Biochemist: What surface does this 90-residue minibinder cover on the putative [LysW]-aminoadipate/[LysW]-glutamate kinase from Thermoplasmatales?

The target is: MQVIKIGGSLVSEILKNNDIINNFDLNGIIVHGGGNYINEFSKKFGMEQRFVTSPQGIRSRYTDKETLEFFIMVMAYINYKICHILENHGIKTVSISGINNRMAEASRKERLVIINERNRKMVIDGGYTGKINKINYDFLKNLVDSGYTPVVSPVAFSVESPLNVDADKMAANIAAALHAERLLIYTNVDGIYINGEKLSKTDIVSLKSMKIGNGMIQKVMAADIAVSSGVREVFIGNPGNIYQGTVVLNEL

The starting binder is: MRRKNYEPLTSEQQEELVKNIMEAKGISRDEAVELLYEMVVYIVEQYTEREAEFLARQILLEYGMDEADAAALVDFVFSNSLEVLKEIVQ

A model of the two together, with the target as the first chain:
């Protein structure tokens, strides 16, 4: 069994040119991002997005309640569009999120430390972003065993509110809980580059010791979650070039 | 090989840690102490221990420390109790 994460930029490409999926391995559970569509629809609806930067240099969207509601609407739209494309290509789908059957339970991050415009640290309310603490995988497993492809939006359950969660980490947590054979992190780039050279294969300990570009930090964290929990390998790269991506193992 | 169980850092060990950060980044002592504070207090509160170690390493590498020194420093820092490390920062 495998779990596949489709990055937000790649989602945009699939929605523009549906037939590129004919070259992708999509056999398993699909988790999707949506970054380009969130930006596009924010402009169309006149919704102002707020971004914050962590002390580690990670820039992310701040999710207040209104932003959470908007995120859910856009992610549901993207999910249905992906399902429609997959159905037209003979793939039987089920639209789902972490809310359904409490498949992904998360706790709200109550506080965030950010760097403001004056390069000073400050503590703000964490908003509606969650840290996944449990995957109830039996429902997903039963759907796959019945011949369906679950298409998962990165929204998690908590008692008081749905929560926005990182899609790479959602995919990794699902893969870990299922003891999946592989996690496939599909992105527009063809792998992880260190000092201008692409890594074809590495172990997670070596990878974590290297200087990672900001765009890959979440993917390396996701790979770590997966391989340290018994997932045999994580692929990071362009799905059209499966032999040219980066393969991450627990050990070489 | 595993490091020995963590014990309070000696004054000499504390100064060597700060000095290594200063030399690796070419920054003042106050800046090195602030960086150590970031690695210990803010990162650990926000992330799992494994994530915090990775992020701390990325901060050091961004400041120009080489991979071996960054790995050794992060391993040393995260082998000590939070209380000991807070004393270094203060």
């Amino acid at each position: 069994m495998q779990v596949i994460k489709i990055g937000g930029s790649l989602v945009s490409e699939i929605l523009k040119n549906n037939d590129i999926i004919n070259n992708f391995d999509l056999n398993g559970i699909i988790v999707h991002g949506g970054g380009n569509y969130i930006n596009e629809f924010s402009k169309k609806f006149g919704m102002e997005q707020r971004f914050v930067t962590s002390p580690q240099g990670i820039r992310s969207r701040y999710t207040d309640k209104e932003t959470l509601e908007f995120f859910i609407m856009v992610m549901a739209y993207i999910n249905y569009k992906i399902c429609h494309i997959l159905e037209n290509h003979g793939i039987k789908t089920v639209s789902i999120s972490g809310i359904n059957n409490r498949m992904a339970e998360a706790s709200r991050k109550e506080r965030l430390v950010i760097i403001n415009e004056r390069n000073r640290k400050m503590v703000i309310d964490g908003g509606y972003t969650g840290k996944i603490n449990k995957i109830n995988y039996d429902f997903l497993k039963n759907l796959v065993d019945s011949g369906y492809t679950p298409v998962v939006s990165p929204v998690a359950f908590s008692v008081e509110s749905p929560l926005n969660v990182d899609a790479d980490k959602m995919a990794a947590n699902i893969a870990a809980a299922l003891h999946a054979e592989r996690l496939l992190i599909y992105t527009n780039v063809d792998g992880i580059y260190i000092n201008g050279e692409k890594l074809s294969k590495t172990d997670i300990v070596s990878l974590k010791s290297m200087k990672i570009g900001n765009g890959m930090i979440q993917k390396v964290m996701a790979a770590d979650i997966a391989v340290s929990s018994g997932v045999r390998e994580v692929f990071i790269g362009n799905p059209g070039n499966i032999y040219q991506g980066t393969v991450v193992l627990n050990e070489l | 090989m595993r490091r020995k169980n963590y014990e309070p850092l000696t004054s000499e060990q504390q100064e060597e840690l700060v000095k290594n950060i200063m030399e690796a980044k070419g920054i003042s002592r106050d800046e090195a102490v602030e960086l150590l504070y970031e690695m210990v207090v803010y990162i650990v509160e926000q992330y799992t221990e494994r994530e915090a170690e990775f992020l701390a390493r990325q901060i050091l590498l961004e400041y120009g420390m080489d991979e071996a020194d960054a790995a050794a420093l992060v391993d040393f820092v995260f082998s000590n109790s939070l209380e000991v490390l807070k004393e270094i920062v203060q």

Structural biologist: The binder's third helix covers a hydrophobic patch formed by target Ile212, Ile217, Val220 and Met221, ringed by charged residues. Its second helix lies against target strands carrying Leu112, Val113 and Lys121. All structures and binding effects here come from computation rather than measurement.

Biochemist: In the first trial, does the binder hold more tightly with Leu55→Phe and Leu61→Gln?

Structural biologist: No, predicted binding is weaker, so the start remains the baseline. These third-helix leucines rest on target Met221 and Lys211, respectively, and the variant cannot be placed reliably. Either added bulk or lost hydrophobic contact could be responsible.

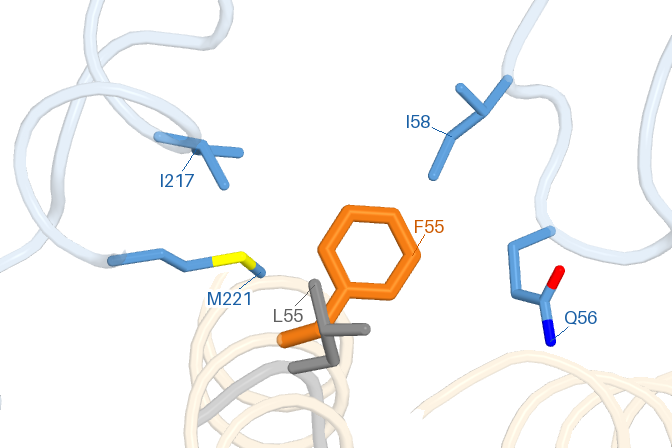
Leu55→Phe, with the old side chain gray, the new one orange, and target residues including Ile217 and Met221 blue. These views use one predicted model apiece and draw its polar contacts as dashes; the description keeps to bonds found in a majority of the models.

Biochemist: Which way does affinity move with Arg57→Leu and Glu62→Asp?

Structural biologist: It stays about level in the prediction, and neither replacement is kept. On the third helix, leucine preserves arginine's packing against target Ser209, while the shorter aspartate loses the salt bridge to target Lys211. Binder Tyr42 gains contact with target Leu112, perhaps compensating.

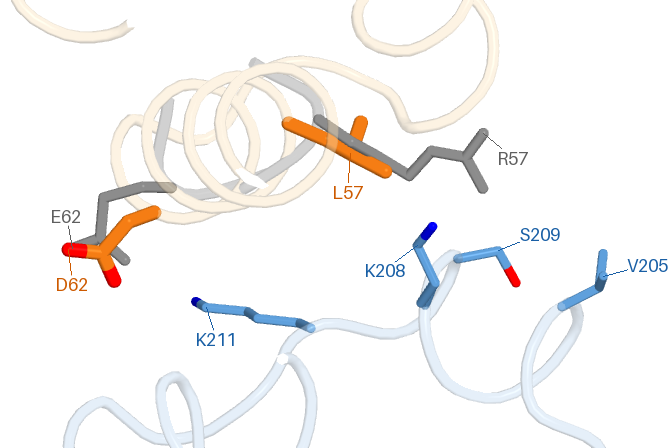
Arg57→Leu and Glu62→Asp with target Lys208, Ser209 and Lys211.

Biochemist: Does the Glu38→Tyr variant bind less or more avidly?

Structural biologist: More avidly, as modelled, and it becomes the baseline. This second-helix position trades a salt bridge with target Lys121 for a hydrogen bond to target Gln56. Binder Tyr37 now meets Lys121, and binder Val41 and Gln46 engage target Val113. Binder Tyr42 loses Val113, and binder Glu45 its salt bridge to target Arg111, so the benefit may come from the whole helix resettling.

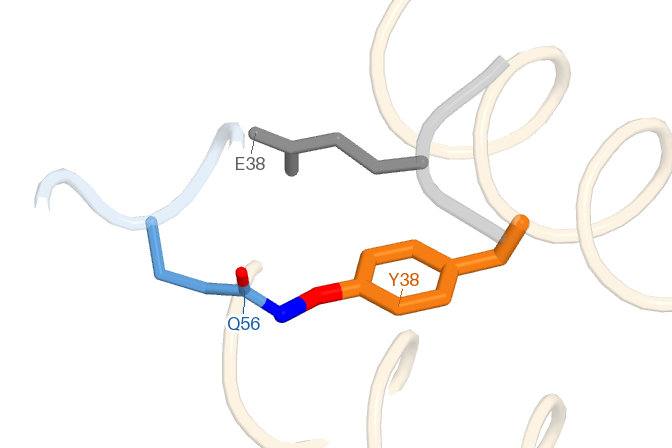
Glu38→Tyr with target Gln56, the old binder overlaid on the new pose.

Biochemist: Is Gln46→Ile likely to strengthen binding?

Structural biologist: No, it is expected to weaken it. Late in the second helix, Gln46 touches target Leu112 and hydrogen-bonds to the backbone of target Val113, while its own backbone bonds to target Lys109. Isoleucine yields no dependable complex, suggesting that a branched, nonpolar side chain suits this strand edge poorly.

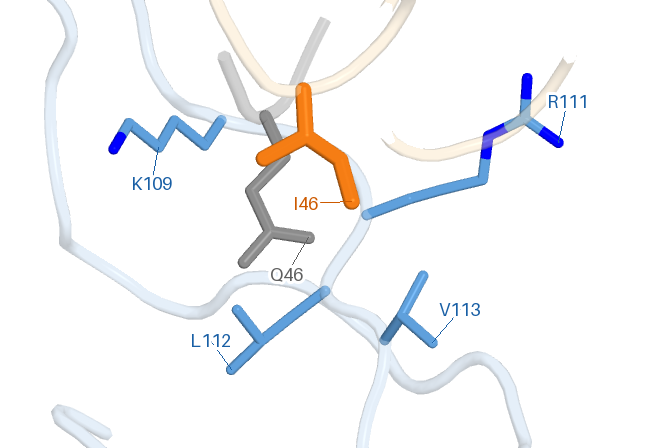
Gln46→Ile with target Lys109, Leu112 and Val113.

Biochemist: Would the Glu7→Ile variant outcompete the baseline?

Structural biologist: No, it is predicted to lose. Neither residue makes lasting target contact from this loop. Elsewhere, binder Tyr42 gains target Val113 and Val123, but the recently acquired contacts of binder Tyr37, Val41 and Gln46 disappear, so the effect looks indirect.

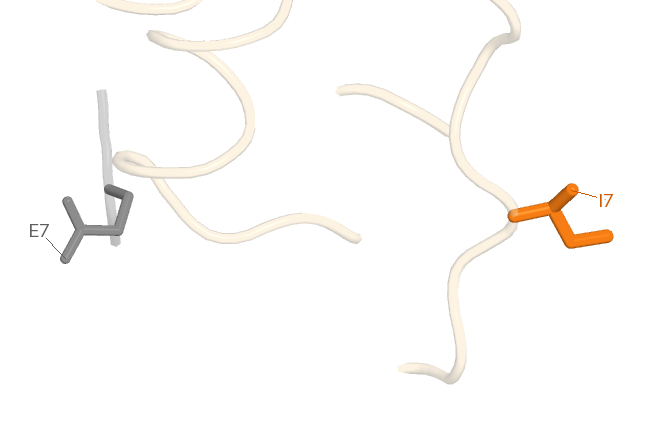
Glu7→Ile, with the old binder overlaid on the new pose.

Biochemist: Phe54→Trp: keep or toss?

Structural biologist: Toss; computed binding worsens greatly. From the third helix, Phe54 nestles among target Lys208, Ile212, Ile217, Val220 and Met221. Tryptophan leaves the binder without a convincing placement, perhaps because its larger ring does not fit.

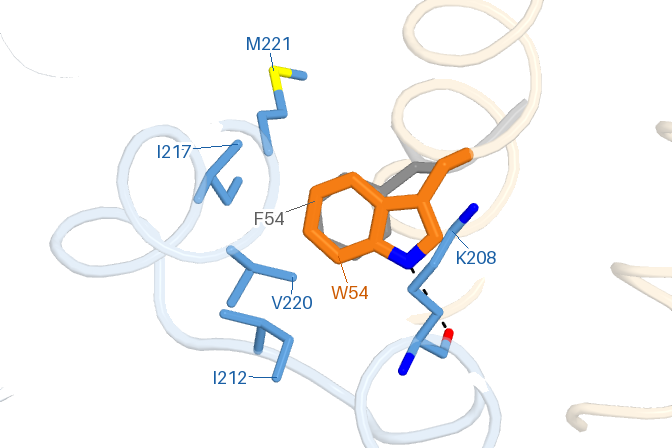
Phe54→Trp with target Ile212, Ile217, Val220 and Met221.

Biochemist: Do Gln46→Lys and Glu67→Gly make binding tighter?

Structural biologist: No, it is predicted to be far weaker, with no trustworthy bound arrangement. Lysine replaces a neutral amide near target Lys109 and Arg111, inviting repulsion. Glycine removes a loop side chain that rests on target Ser209. Their effects cannot be separated.

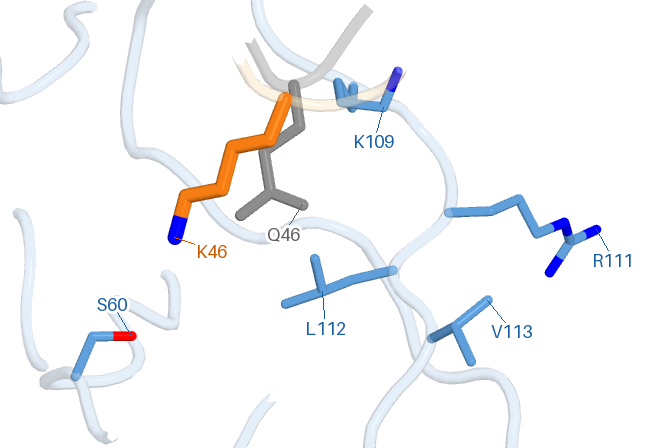
Gln46→Lys with target Lys109, Arg111 and Val113.

Biochemist: Where does affinity go with Leu55→Gln?

Structural biologist: Sharply downward in the model. Leucine covers target Met221, and with polar glutamine the binder's placement becomes uncertain. Together with the earlier phenylalanine variant, this suggests a need for a hydrophobic side chain of moderate size.

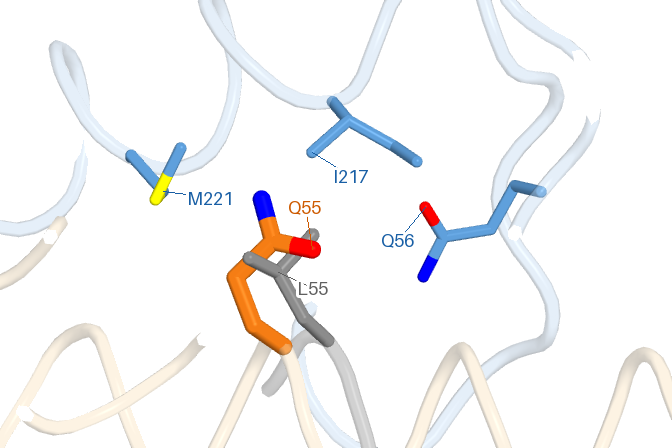
Leu55→Gln with target Gln56, Ile217 and Met221.

Biochemist: With Thr48→Glu and Gln58→Val, is binding less or more avid?

Structural biologist: Much less avid, by prediction, and no clear pose emerges. Loop residue Thr48 only grazes target Lys131, whereas third-helix Gln58 hydrogen-bonds to the backbone of target Met210 and Ile212 and packs against Ile212 and Ile217. Valine's side chain cannot make those bonds, a plausible cause, though the glutamate may contribute.

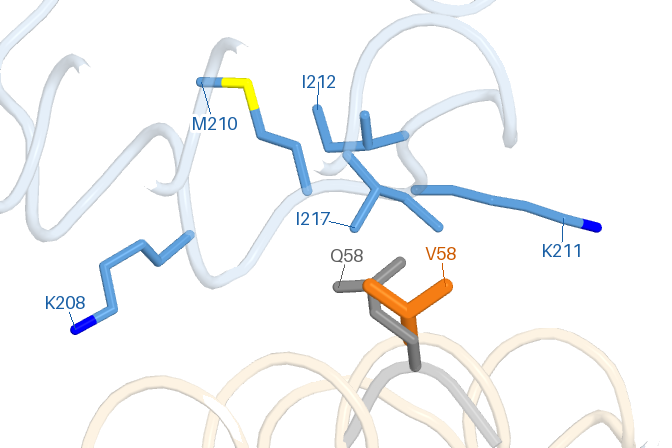
Gln58→Val with target Met210, Ile212 and Ile217.

Biochemist: Is Phe54→Asn likely to improve binding?

Structural biologist: No, modelled binding weakens severely, and the binder finds no reliable seat. A small polar amide presumably cannot replace the ring's broad contact with the hydrophobic patch.

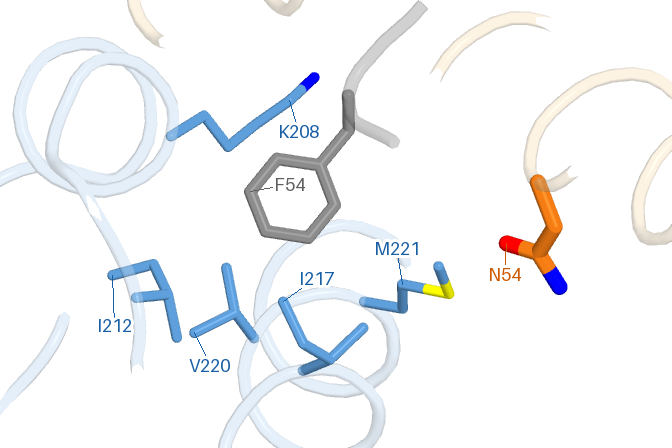
Phe54→Asn overlaid on the earlier pose, with target Ile212, Ile217 and Met221.

Biochemist: Would a variant with Asn5→Asp and Gln58→Met beat the baseline?

Structural biologist: No, it is expected to lose heavily, and its position is unresolved. Loop residue Asn5 has no stable target contact. Methionine has roughly glutamine's reach but lacks its amide, again pointing to the bonds with the target backbone, although neither trial isolates position 58.

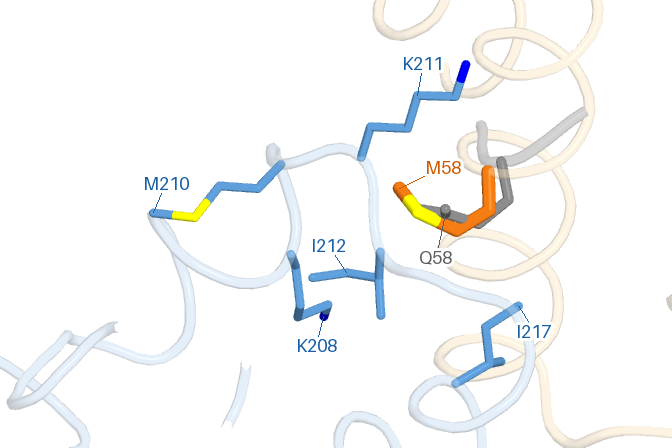
Gln58→Met with target Met210, Lys211 and Ile212.

Biochemist: Keep or toss Gln46→Val?

Structural biologist: Toss; predicted binding worsens. Valine merely brushes target Lys109 and Arg111, giving up glutamine's hydrogen bonds and packing. Binder Tyr38 gains contacts with target Pro55, Val113 and Lys121, apparently too little to offset a nonpolar residue in polar surroundings.

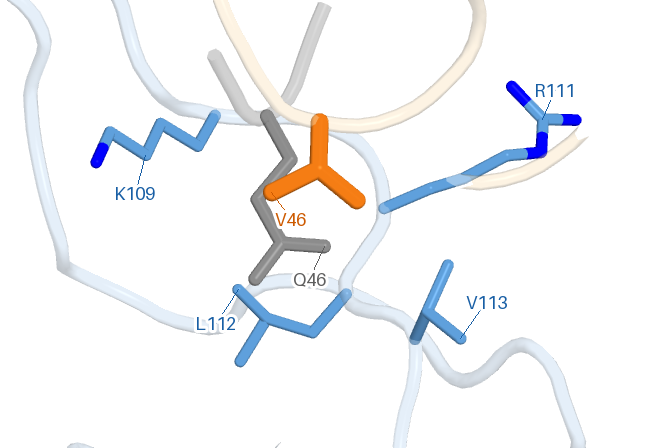
Gln46→Val with target Lys109, Arg111 and Leu112.

Biochemist: Does the binder hold more tightly with Glu7→Ile and Ala24→Lys together?

Structural biologist: Yes, computed binding is tighter, and both join Tyr38 in the baseline. The binder shifts, and Ile7 makes hydrophobic contact with target Val113. Binder Glu34, Gln46 and Arg50 lose polar links to target Lys121, Val113 and Ser228, respectively. Position 24, in the first helix, has no persistent target contact before or after. Since Ile7 alone is unfavorable, Lys24 seems to matter in this combination, but the contacts do not explain how.

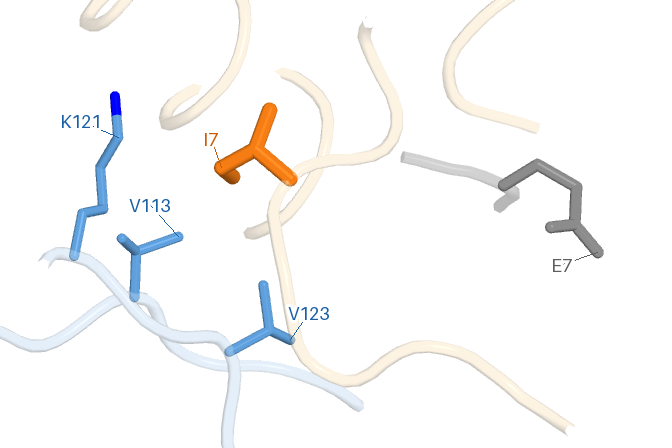
Glu7→Ile with target Val113, Lys121 and Val123, the old binder overlaid on the new pose.

Biochemist: Which direction does affinity take with Gln46→Asn?

Structural biologist: Upward, in the prediction, so Asn46 enters the baseline. In the shifted pose, Gln46 retains only a hydrogen bond from its backbone to target Lys131. Asparagine loses that and lightly touches target Lys109 and Arg111. A shorter neutral amide may be easier to accommodate now, but no new interaction accounts for the gain.

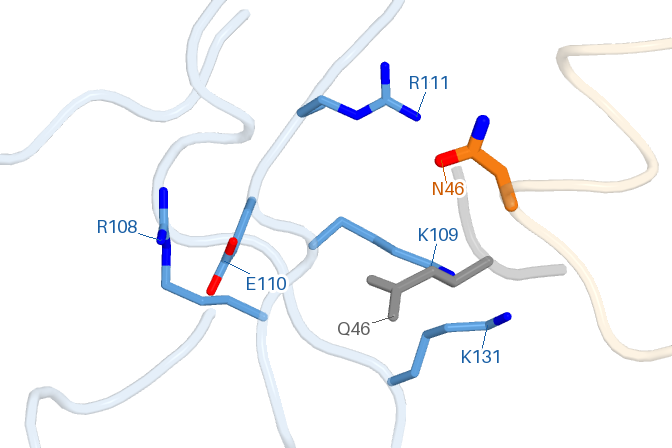
Gln46→Asn with target Lys109, Arg111 and Lys131.

Biochemist: Does Asp66→Pro make binding less or more avid?

Structural biologist: About equally avid, as computed, so the baseline stands. Neither residue engages the target consistently from this loop, which may explain the tolerance.

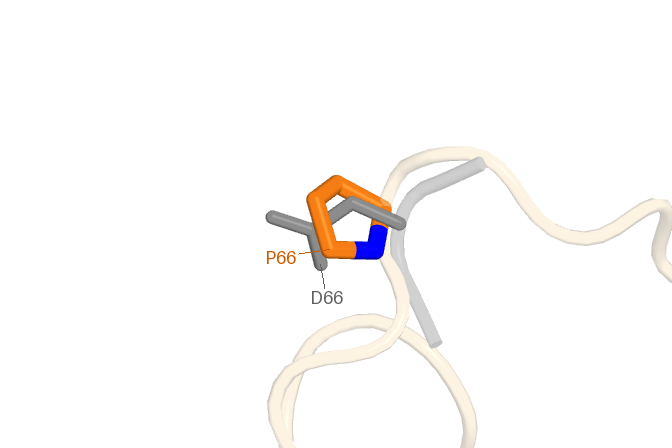
Asp66→Pro in the binder.

Biochemist: Is Phe54→Lys likely to strengthen the interaction?

Structural biologist: No, a large loss is predicted, with no credible docking. Lysine would put a charge into the hydrophobic patch, close to target Lys208, and both features are probably costly.

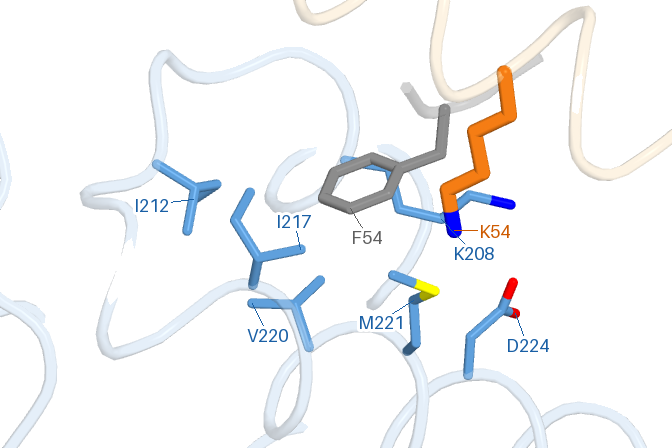
Phe54→Lys overlaid on the earlier pose, with target Lys208, Ile217, Met221 and Asp224.

Biochemist: Would the Phe54→Ala variant outcompete the baseline?

Structural biologist: No, it is expected to fall far behind, and its pose is undetermined. Alanine is nonpolar but probably leaves the ring's space empty. Taken together, the replacements here suggest that both shape and hydrophobicity matter.

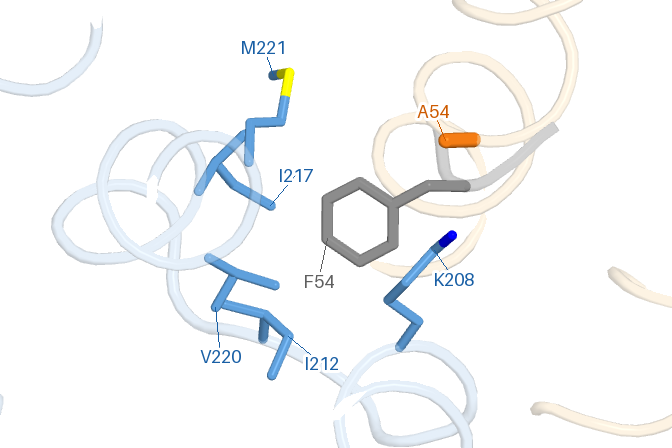
Phe54→Ala overlaid on the earlier pose, with target Ile212, Val220 and Met221.

Biochemist: Which design is best overall?

Structural biologist: The one carrying Glu7→Ile, Ala24→Lys, Glu38→Tyr and Gln46→Asn. It is predicted to bind far better than the start, with a confidently modelled interface.

Its sequence is: MRRKNYIPLTSEQQEELVKNIMEKKGISRDEAVELLYYMVVYIVENYTEREAEFLARQILLEYGMDEADAAALVDFVFSNSLEVLKEIVQ

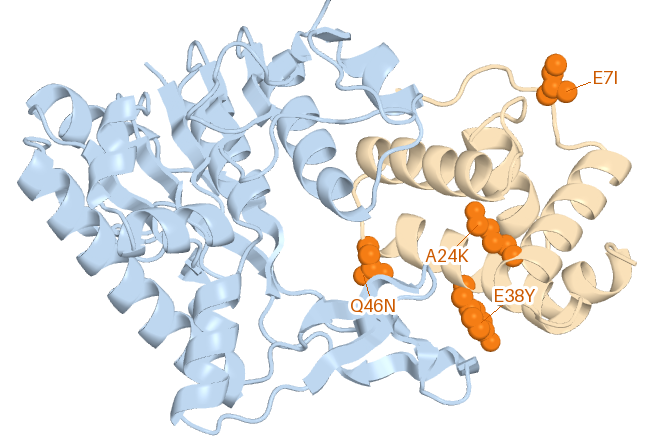
The final complex, with the target pale blue, the binder pale orange, and side chains that differ from the start as orange spheres.

Biochemist: What does this target want from a binder?

Structural biologist: The predictions favor a third helix with Phe54 filling the hydrophobic patch, Leu55 against target Met221, and the Gln58 amide reaching the target backbone at Lys208, Met210 and Ile212. Around them, binder Leu61 lies on target Met210 and Lys211, while binder Arg50, Glu51 and Glu62 pair with target Asp224, Lys169 and Lys211, though that last bridge may be dispensable.

On the second helix, they favor aromatic packing, with Tyr38 ending up against target Pro55 and Lys121, and Tyr42 against target Pro55, Leu112 and Val113. Binder position 46 does best with a neutral amide, asparagine in the final pose, and Ile7 helps only when accompanied by Lys24.

They argue against branched hydrophobic residues at binder position 46, and probably against lysine there or losing the amide at 58. Most clearly, they disfavor making position 55 polar, or exchanging Phe54 for something larger, smaller, polar or charged.